# Shaping a minibinder against an NAD(P)-binding domain protein

A phenylalanine projects from a hydrophobic helix on the target, and side chains from two binder helices gather around it. The target is an NAD(P)-binding domain-containing protein from leotiomyceta, possibly one domain of a longer chain. Every structure and outcome here is a computational prediction, with nothing measured at the bench.

Target sequence: MPKNLLILGGSGKSGVQIVKLALERGHKVTAYGRNTSNLKEDHASALSDGSLTLIESEITSLREKLSPILGQFDAIISVLGPNSLSYTGTEIAQLYEWLLSELRQLPAGQRPYLLLTSTQSIVDPEDGFDLFTKIHIFFIMTIAPGARRETLAIKDVFLKEAKSQQDDVDWTVGRLNLLKDSGLPIEGGKAGYVAKNGWISTMDRAQLAYWLIREAEKEPAEREWVRKMPALWGDNVV

Starting binder: MTYEEFKKLVRKEYKKQRPKLRKAYKNSSNDFVDALFDFYKSVFNLINEHGVDISLLDEDDDDDDDDDDDDDFTVF

That phenylalanine is the target's Phe138, and its helix also presents Leu131, Phe132, Ile135, His136 and Phe139. The binder covers this surface with three helices, the second extending to the target's Leu178 and Lys180. An acidic tail follows, ending near the target's Leu85 and Thr119.

Substitutions are always in the 76-residue binder, and the residues they contact are the target's. Each variant is made from, and compared with, the best design so far, called the parent sequence.

## 1. Positions 64 and 75

We begin in the tail, changing aspartate 64 to asparagine and valine 75 to tryptophan. Asp64 grazes Pro145, while Val75 rests on His136 and Ile140. The pair is predicted to be harmless but brings no gain, so it is not kept. Asn64 brushes Arg149 and Trp75 lies against Leu85, perhaps trading one hydrophobic contact for another.

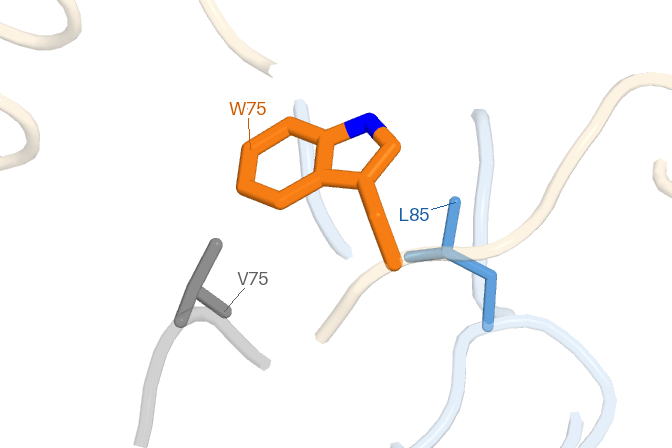
Valine 75 to tryptophan near target Leu85, with the old binder laid onto the new pose; old side chains are gray, new ones orange and target residues blue. These views use one predicted model apiece and draw its polar contacts as dashes; the description keeps to bonds found in a majority of the models.

## 2. Positions 39 and 76

Phenylalanine 39 to isoleucine comes with phenylalanine 76 to tyrosine. The old rings contact Phe139 and Thr119, respectively. This variant outperforms in silico and becomes the parent sequence. Ile39 holds on to Phe139, while Tyr76 adds Gly81, Pro82 and Ser118, and binder Asp71 gains a backbone hydrogen bond with Leu85. A better seated tail is a plausible reason, though neither substitution is tested alone.

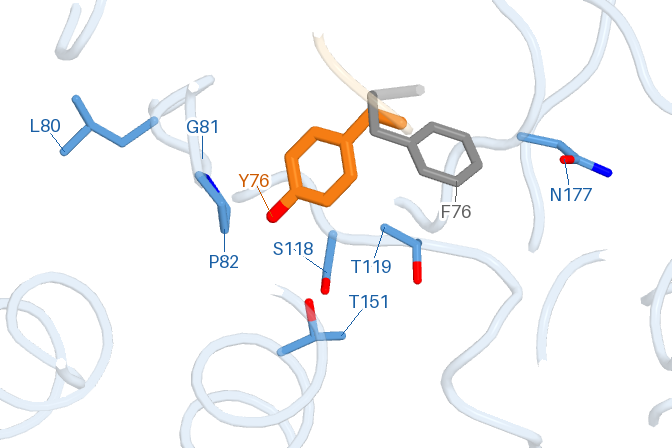
Phenylalanine 76 to tyrosine, with target residues including Gly81, Pro82, Ser118 and Thr119.

## 3. Positions 6 and 14

Helix 1 takes phenylalanine 6 to leucine and tyrosine 14 to isoleucine. Phe6 meets Phe138, and Tyr14 covers Phe139 and Ile143. The result is a far poorer predicted binder. Leu6 finds no stable partner, and Ile14 keeps Phe139 but exchanges Ile143 for Thr142. The smaller side chains probably cannot cover what the rings do.

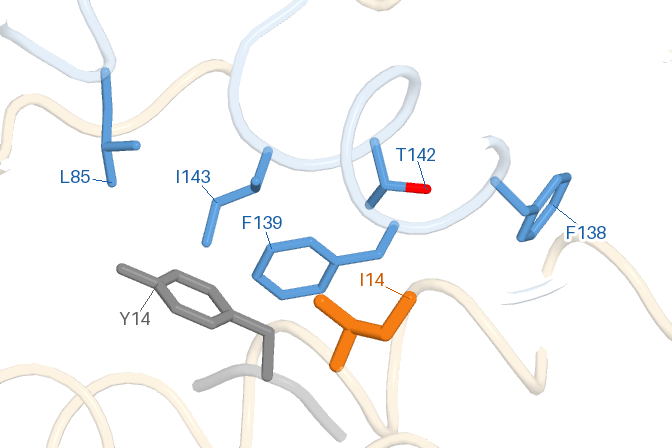
Tyrosine 14 to isoleucine, with target Leu85, Phe138, Phe139, Thr142 and Ile143.

## 4. Positions 75 and 76

Valine 75 to glutamate and tyrosine 76 to asparagine alter the tail's tip, where Val75 touches Ile140 and Tyr76 sits by Pro82 and Thr119. The variant underperforms badly in silico. Glu75 has no lasting contact, Asn76 only skims Arg205, and helix 2 loses contacts with Lys180. The tip seems to need nonpolar bulk to stay anchored.

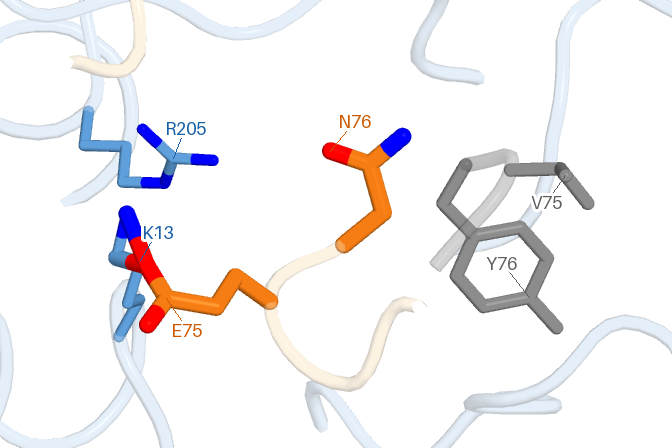
Tyrosine 76 to asparagine and valine 75 to glutamate, with target Lys13 and Arg205 and the old binder laid onto the new pose.

## 5. Positions 10 and 57

Here the substitutions are valine 10 to asparagine and leucine 57 to tyrosine. Both old residues lean on Phe138, with Val10 also reaching Thr142 and Leu57 reaching Lys134. The pair is predicted to be very harmful, and the binder can no longer be placed reliably. Burying an amide or crowding Phe138 with a ring could each be responsible.

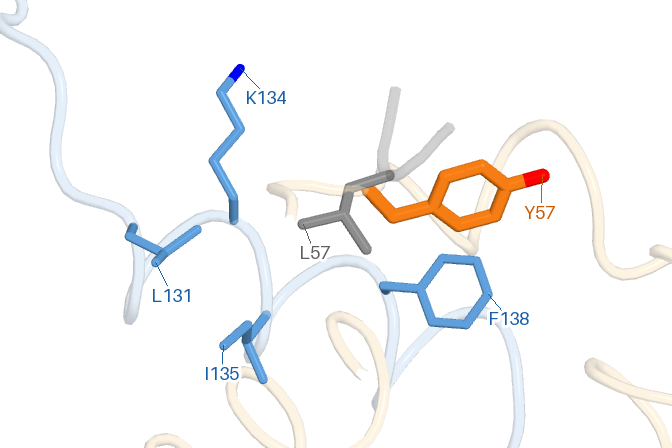
Leucine 57 to tyrosine, laid onto the parent's pose beside target Leu131, Lys134, Ile135 and Phe138.

## 6. Positions 29 and 58

Serine 29 to tyrosine is paired with aspartate 58 to phenylalanine. Ser29 lies against Lys180 and hydrogen bonds to Asp181 and Arg205, while Asp58 forms a salt bridge with Lys134. This is a much poorer predicted binder, with no trustworthy binding geometry. The rings may disrupt those polar contacts, and tyrosine may not fit where serine does.

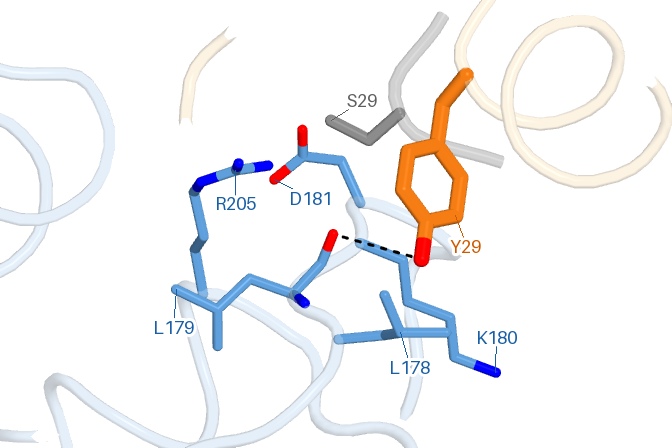
Serine 29 to tyrosine, with target Leu178, Leu179, Lys180, Asp181 and Arg205.

## 7. Positions 30 and 56

This variant changes asparagine 30 to aspartate and leucine 56 to isoleucine. Asn30 touches Lys180 and hydrogen bonds to the Asp181 backbone, and Leu56 contacts Phe138. It runs about level in silico, and the parent sequence stands. Asp30 preserves both interactions while Ile56 eases away from Phe138, suggesting that close packing at 56 is dispensable.

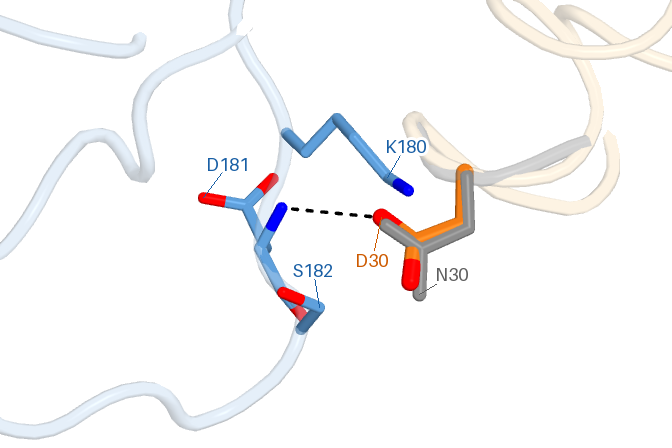
Asparagine 30 to aspartate, with target Lys180, Asp181 and Ser182.

## 8. Positions 39 and 54

Isoleucine 39 to glutamate and isoleucine 54 to tyrosine replace side chains resting on Phe139 and Leu131, respectively. Together they are predicted to be strongly harmful. No dependable complex emerges, so I can only infer the cause: a charge against Phe139, too much bulk beside Leu131, or both.

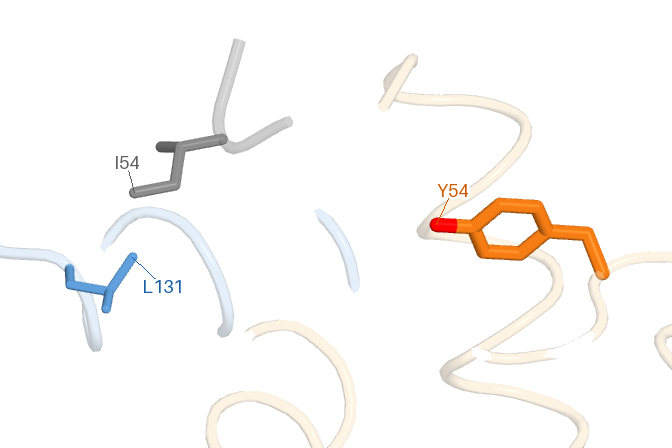
Isoleucine 54 to tyrosine, laid onto the parent's pose beside target Leu131.

## 9. Positions 40 and 57

Next come tyrosine 40 to leucine and leucine 57 to asparagine. Tyr40 contacts Phe132, Ile135, His136 and Phe139, hydrogen bonding to the histidine, while Leu57 spans Lys134 and Phe138. The variant underperforms in silico. Leu40 keeps the neighbors but not the hydrogen bond, and Asn57 leaves both partners to graze Met141. Either loss could account for the decline.

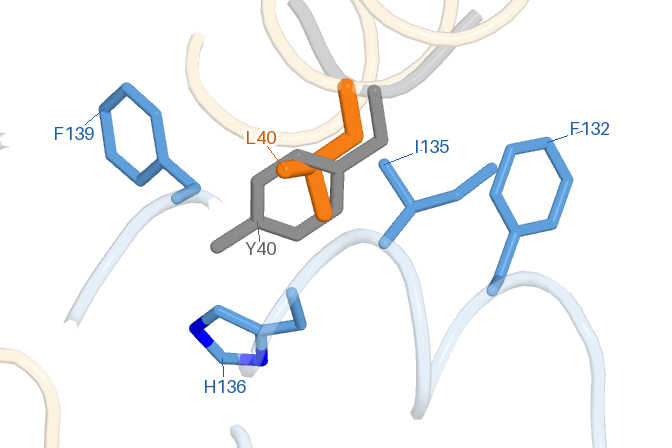
Tyrosine 40 to leucine, with target Phe132, Ile135, His136 and Phe139.

## 10. Positions 6 and 25

Phenylalanine 6 to proline accompanies tyrosine 25 to threonine. Phe6 lies on Phe138, and Tyr25 just reaches the target's Lys13. The outcome is a far poorer predicted binder. Pro6 still meets Phe138, but Thr25 has no regular partner, and binder Arg11, Ile47 and Ile54 each lose an interaction. Proline may distort helix 1 and shift the bundle.

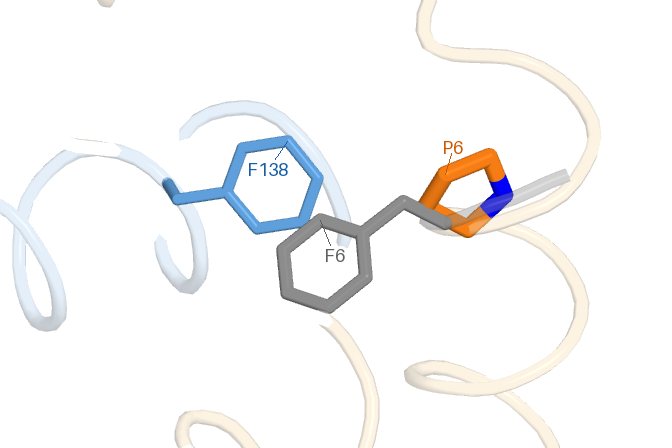
Phenylalanine 6 to proline beside target Phe138.

## 11. Positions 40 and 64

Tyrosine 40 to glutamate replaces the ring bonded to His136, and aspartate 64 to glutamate lengthens a residue that skims Pro145 and Arg149. The combination is predicted to be harmless, and the parent sequence stays. Glu40 loses Phe139 but still hydrogen bonds to His136. Glu64 forms a salt bridge with Arg149, as binder Asp60 does with Arg148, possibly offsetting the lost packing.

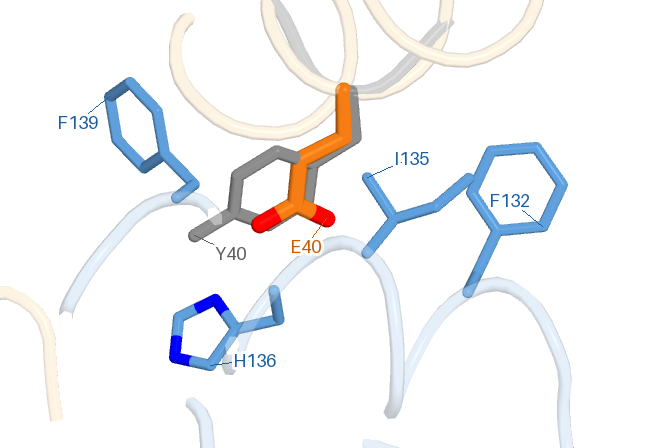
Tyrosine 40 to glutamate, with target Phe132, Ile135, His136 and Phe139.

## 12. Positions 30 and 58

Asparagine 30 to serine and aspartate 58 to tyrosine replace the partners of the Asp181 backbone and Lys134, respectively. The variant is a comparable predicted binder and is not carried forward. Ser30 makes only glancing contacts, while Tyr58 lies against Phe129 and Lys134. Since a ring is tolerated at 58, Tyr29 looks the likelier culprit in variant 6.

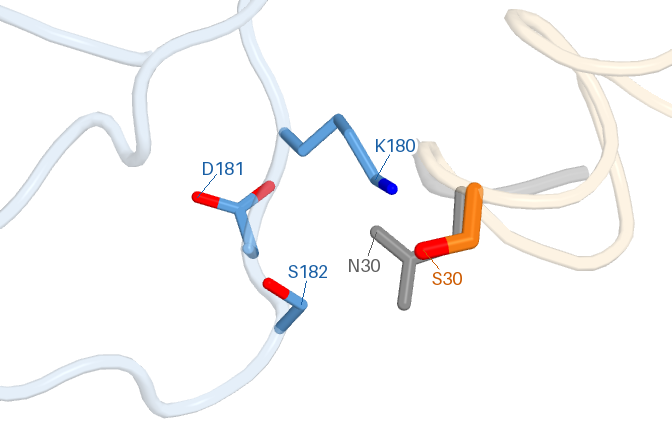
Asparagine 30 to serine, with target Lys180, Asp181 and Ser182.

## 13. Positions 10 and 43

Valine 10 to leucine is combined with valine 43 to methionine. Val10 sits against Phe138 and Thr142, and Val43 against Ile135. In silico, the variant underperforms by a wide margin. Leu10 retains only Phe138, Met43 adds Phe139, and binder Leu57 and Asp58 let go of Lys134. The extra volume probably displaces helices that already fit closely.

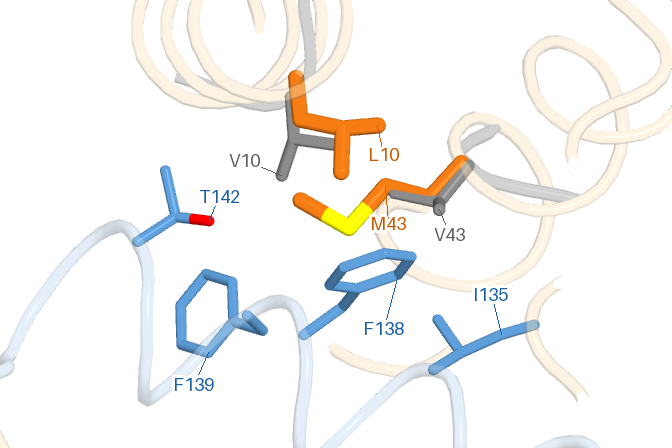
Valine 10 to leucine and valine 43 to methionine, with target Ile135, Phe138, Phe139 and Thr142.

## 14. Positions 11 and 69

The substitutions are arginine 11 to lysine and aspartate 69 to glutamate. Arg11 contacts Thr142 and hydrogen bonds to its backbone, while Asp69 brushes Leu85 and Ser86. The pair is predicted to be neutral and is not adopted. Lys11 keeps the packing without the bond, and Glu69 has no settled contact, so the lost interactions appear minor.

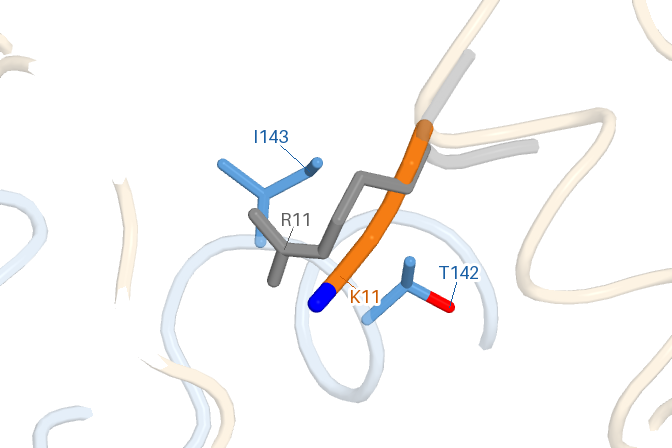
Arginine 11 to lysine, with target Thr142 and Ile143.

## 15. Positions 29 and 40

Serine 29 to phenylalanine joins tyrosine 40 to leucine. Ser29 hydrogen bonds to Asp181 and Arg205, and Tyr40 to His136. This gives a much poorer predicted binder, whose position on the target is uncertain. Leu40 still allows a defined complex in variant 9, so suspicion again falls on a ring at 29.

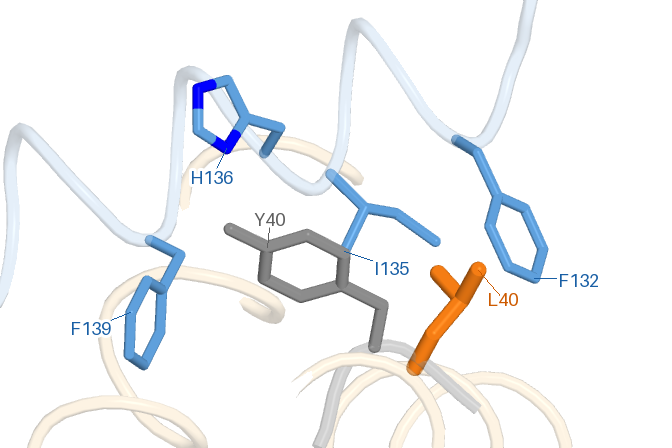
Tyrosine 40 to leucine, laid onto the parent's pose beside target Phe132, Ile135, His136 and Phe139.

## 16. Positions 40 and 71

Tyrosine 40 to asparagine arrives with aspartate 71 to threonine. Tyr40 covers the patch around His136, and Asp71 both rests on Leu85 and bonds to its backbone. The variant roughly ties in silico, leaving the parent sequence in place. Asn40 touches Ile135 and His136, and binder Val10 and Leu36 gain nearby contacts that may compensate. Thr71 keeps the backbone bond, which does not involve its side chain.

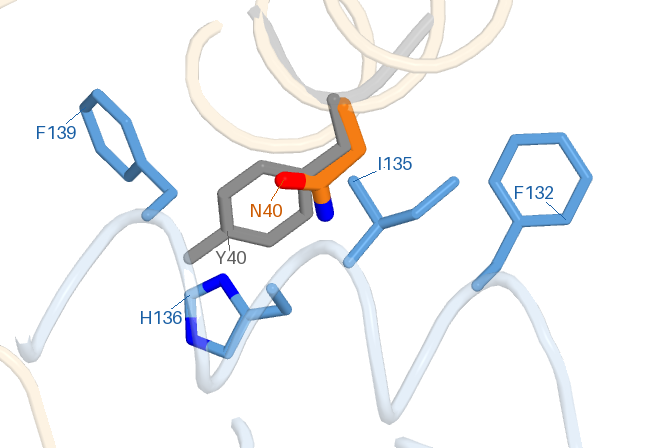
Tyrosine 40 to asparagine, with target Phe132, Ile135, His136 and Phe139.

## 17. Positions 39 and 76

Isoleucine 39 to arginine and tyrosine 76 to lysine change the residue on Phe139 and the one beside Pro82 and Thr119. They are predicted to be severely harmful, and no convincing docked arrangement remains. Both sites probably prefer uncharged packing, consistent with variants 4 and 8, though the two effects cannot be separated.

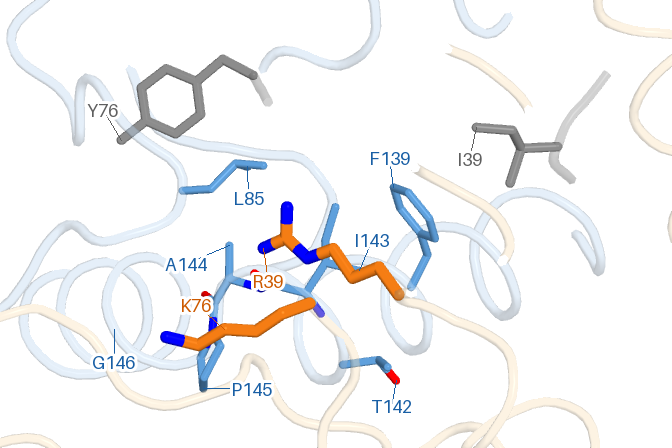
Tyrosine 76 to lysine and isoleucine 39 to arginine, laid onto the parent's pose, with target residues including Leu85, Phe139 and Ile143.

## 18. Positions 7 and 40

Lysine 7 to alanine is paired with tyrosine 40 to aspartate. Lys7 lies on Thr142, and Tyr40 on Phe132, Ile135, His136 and Phe139. The variant is a better predicted binder and becomes the parent sequence. Ala7 only grazes Phe138 and Thr142, while Asp40 keeps Ile135 and the His136 hydrogen bond. Binder Val10, Leu36 and Leu57 gain Phe139, His136 and Ile135, respectively. Shorter side chains may let the helices settle closer, but neither substitution can be credited alone.

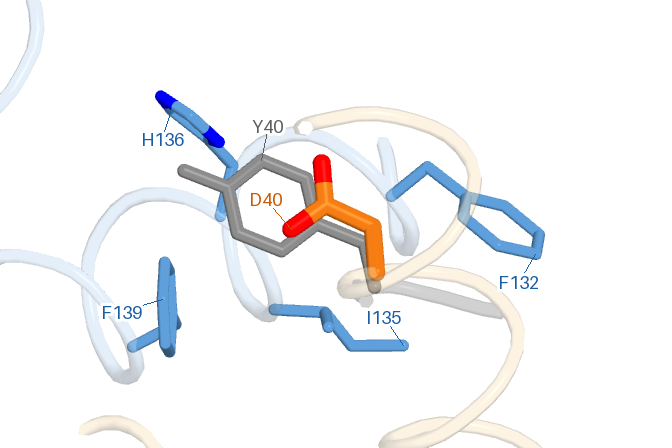
Tyrosine 40 to aspartate, with target Phe132, Ile135, His136 and Phe139.

## What the target wants

The best design is variant 18, which adds Ala7 and Asp40 to the Ile39 and Tyr76 inherited from variant 2.

Final sequence: MTYEEFAKLVRKEYKKQRPKLRKAYKNSSNDFVDALFDIDKSVFNLINEHGVDISLLDEDDDDDDDDDDDDDFTVY

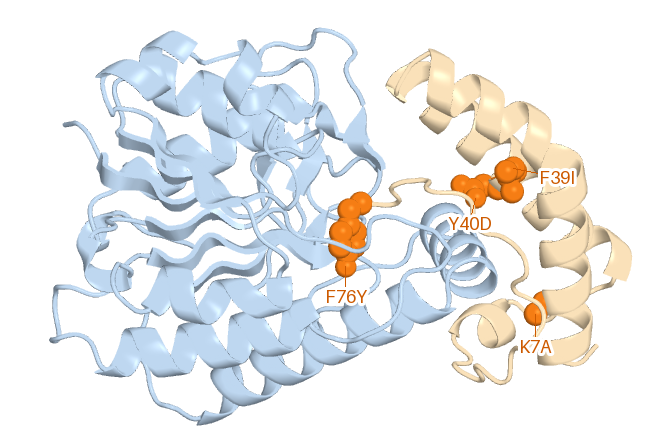
The final complex, with the target pale blue, the binder pale orange and side chains that differ from the start as orange spheres.

The predictions favor a closely fitted hydrophobic face against the target helix. Binder Tyr3, Phe6, Val10 and Leu57 surround Phe138, Tyr14 and Ile39 cover Phe139, and Val43, Phe44 and Ile47 meet Ile135. At binder position 40, the ring is dispensable, and a polar side chain facing His136 appears suitable, with aspartate in the best design.

Farther out, they favor a small hydrogen-bonding residue at binder position 29, a backbone bond from 71 to the target's Leu85, and an aromatic residue at 76. Tail aspartates 60, 62 and 64 pair with the target's Arg148 and Arg149, although position 64 tolerates change, as do 11, 30, 56 and 69.

Because substitutions come in pairs, the warnings remain inferences. The predictions disfavor charge at binder position 39, rings at 29, losing the ring at 76, shrinking the aromatics at 6 and 14, proline within helix 1, enlarging valines 10 and 43 together, and asparagine in place of the hydrophobic residues around the target's Phe138.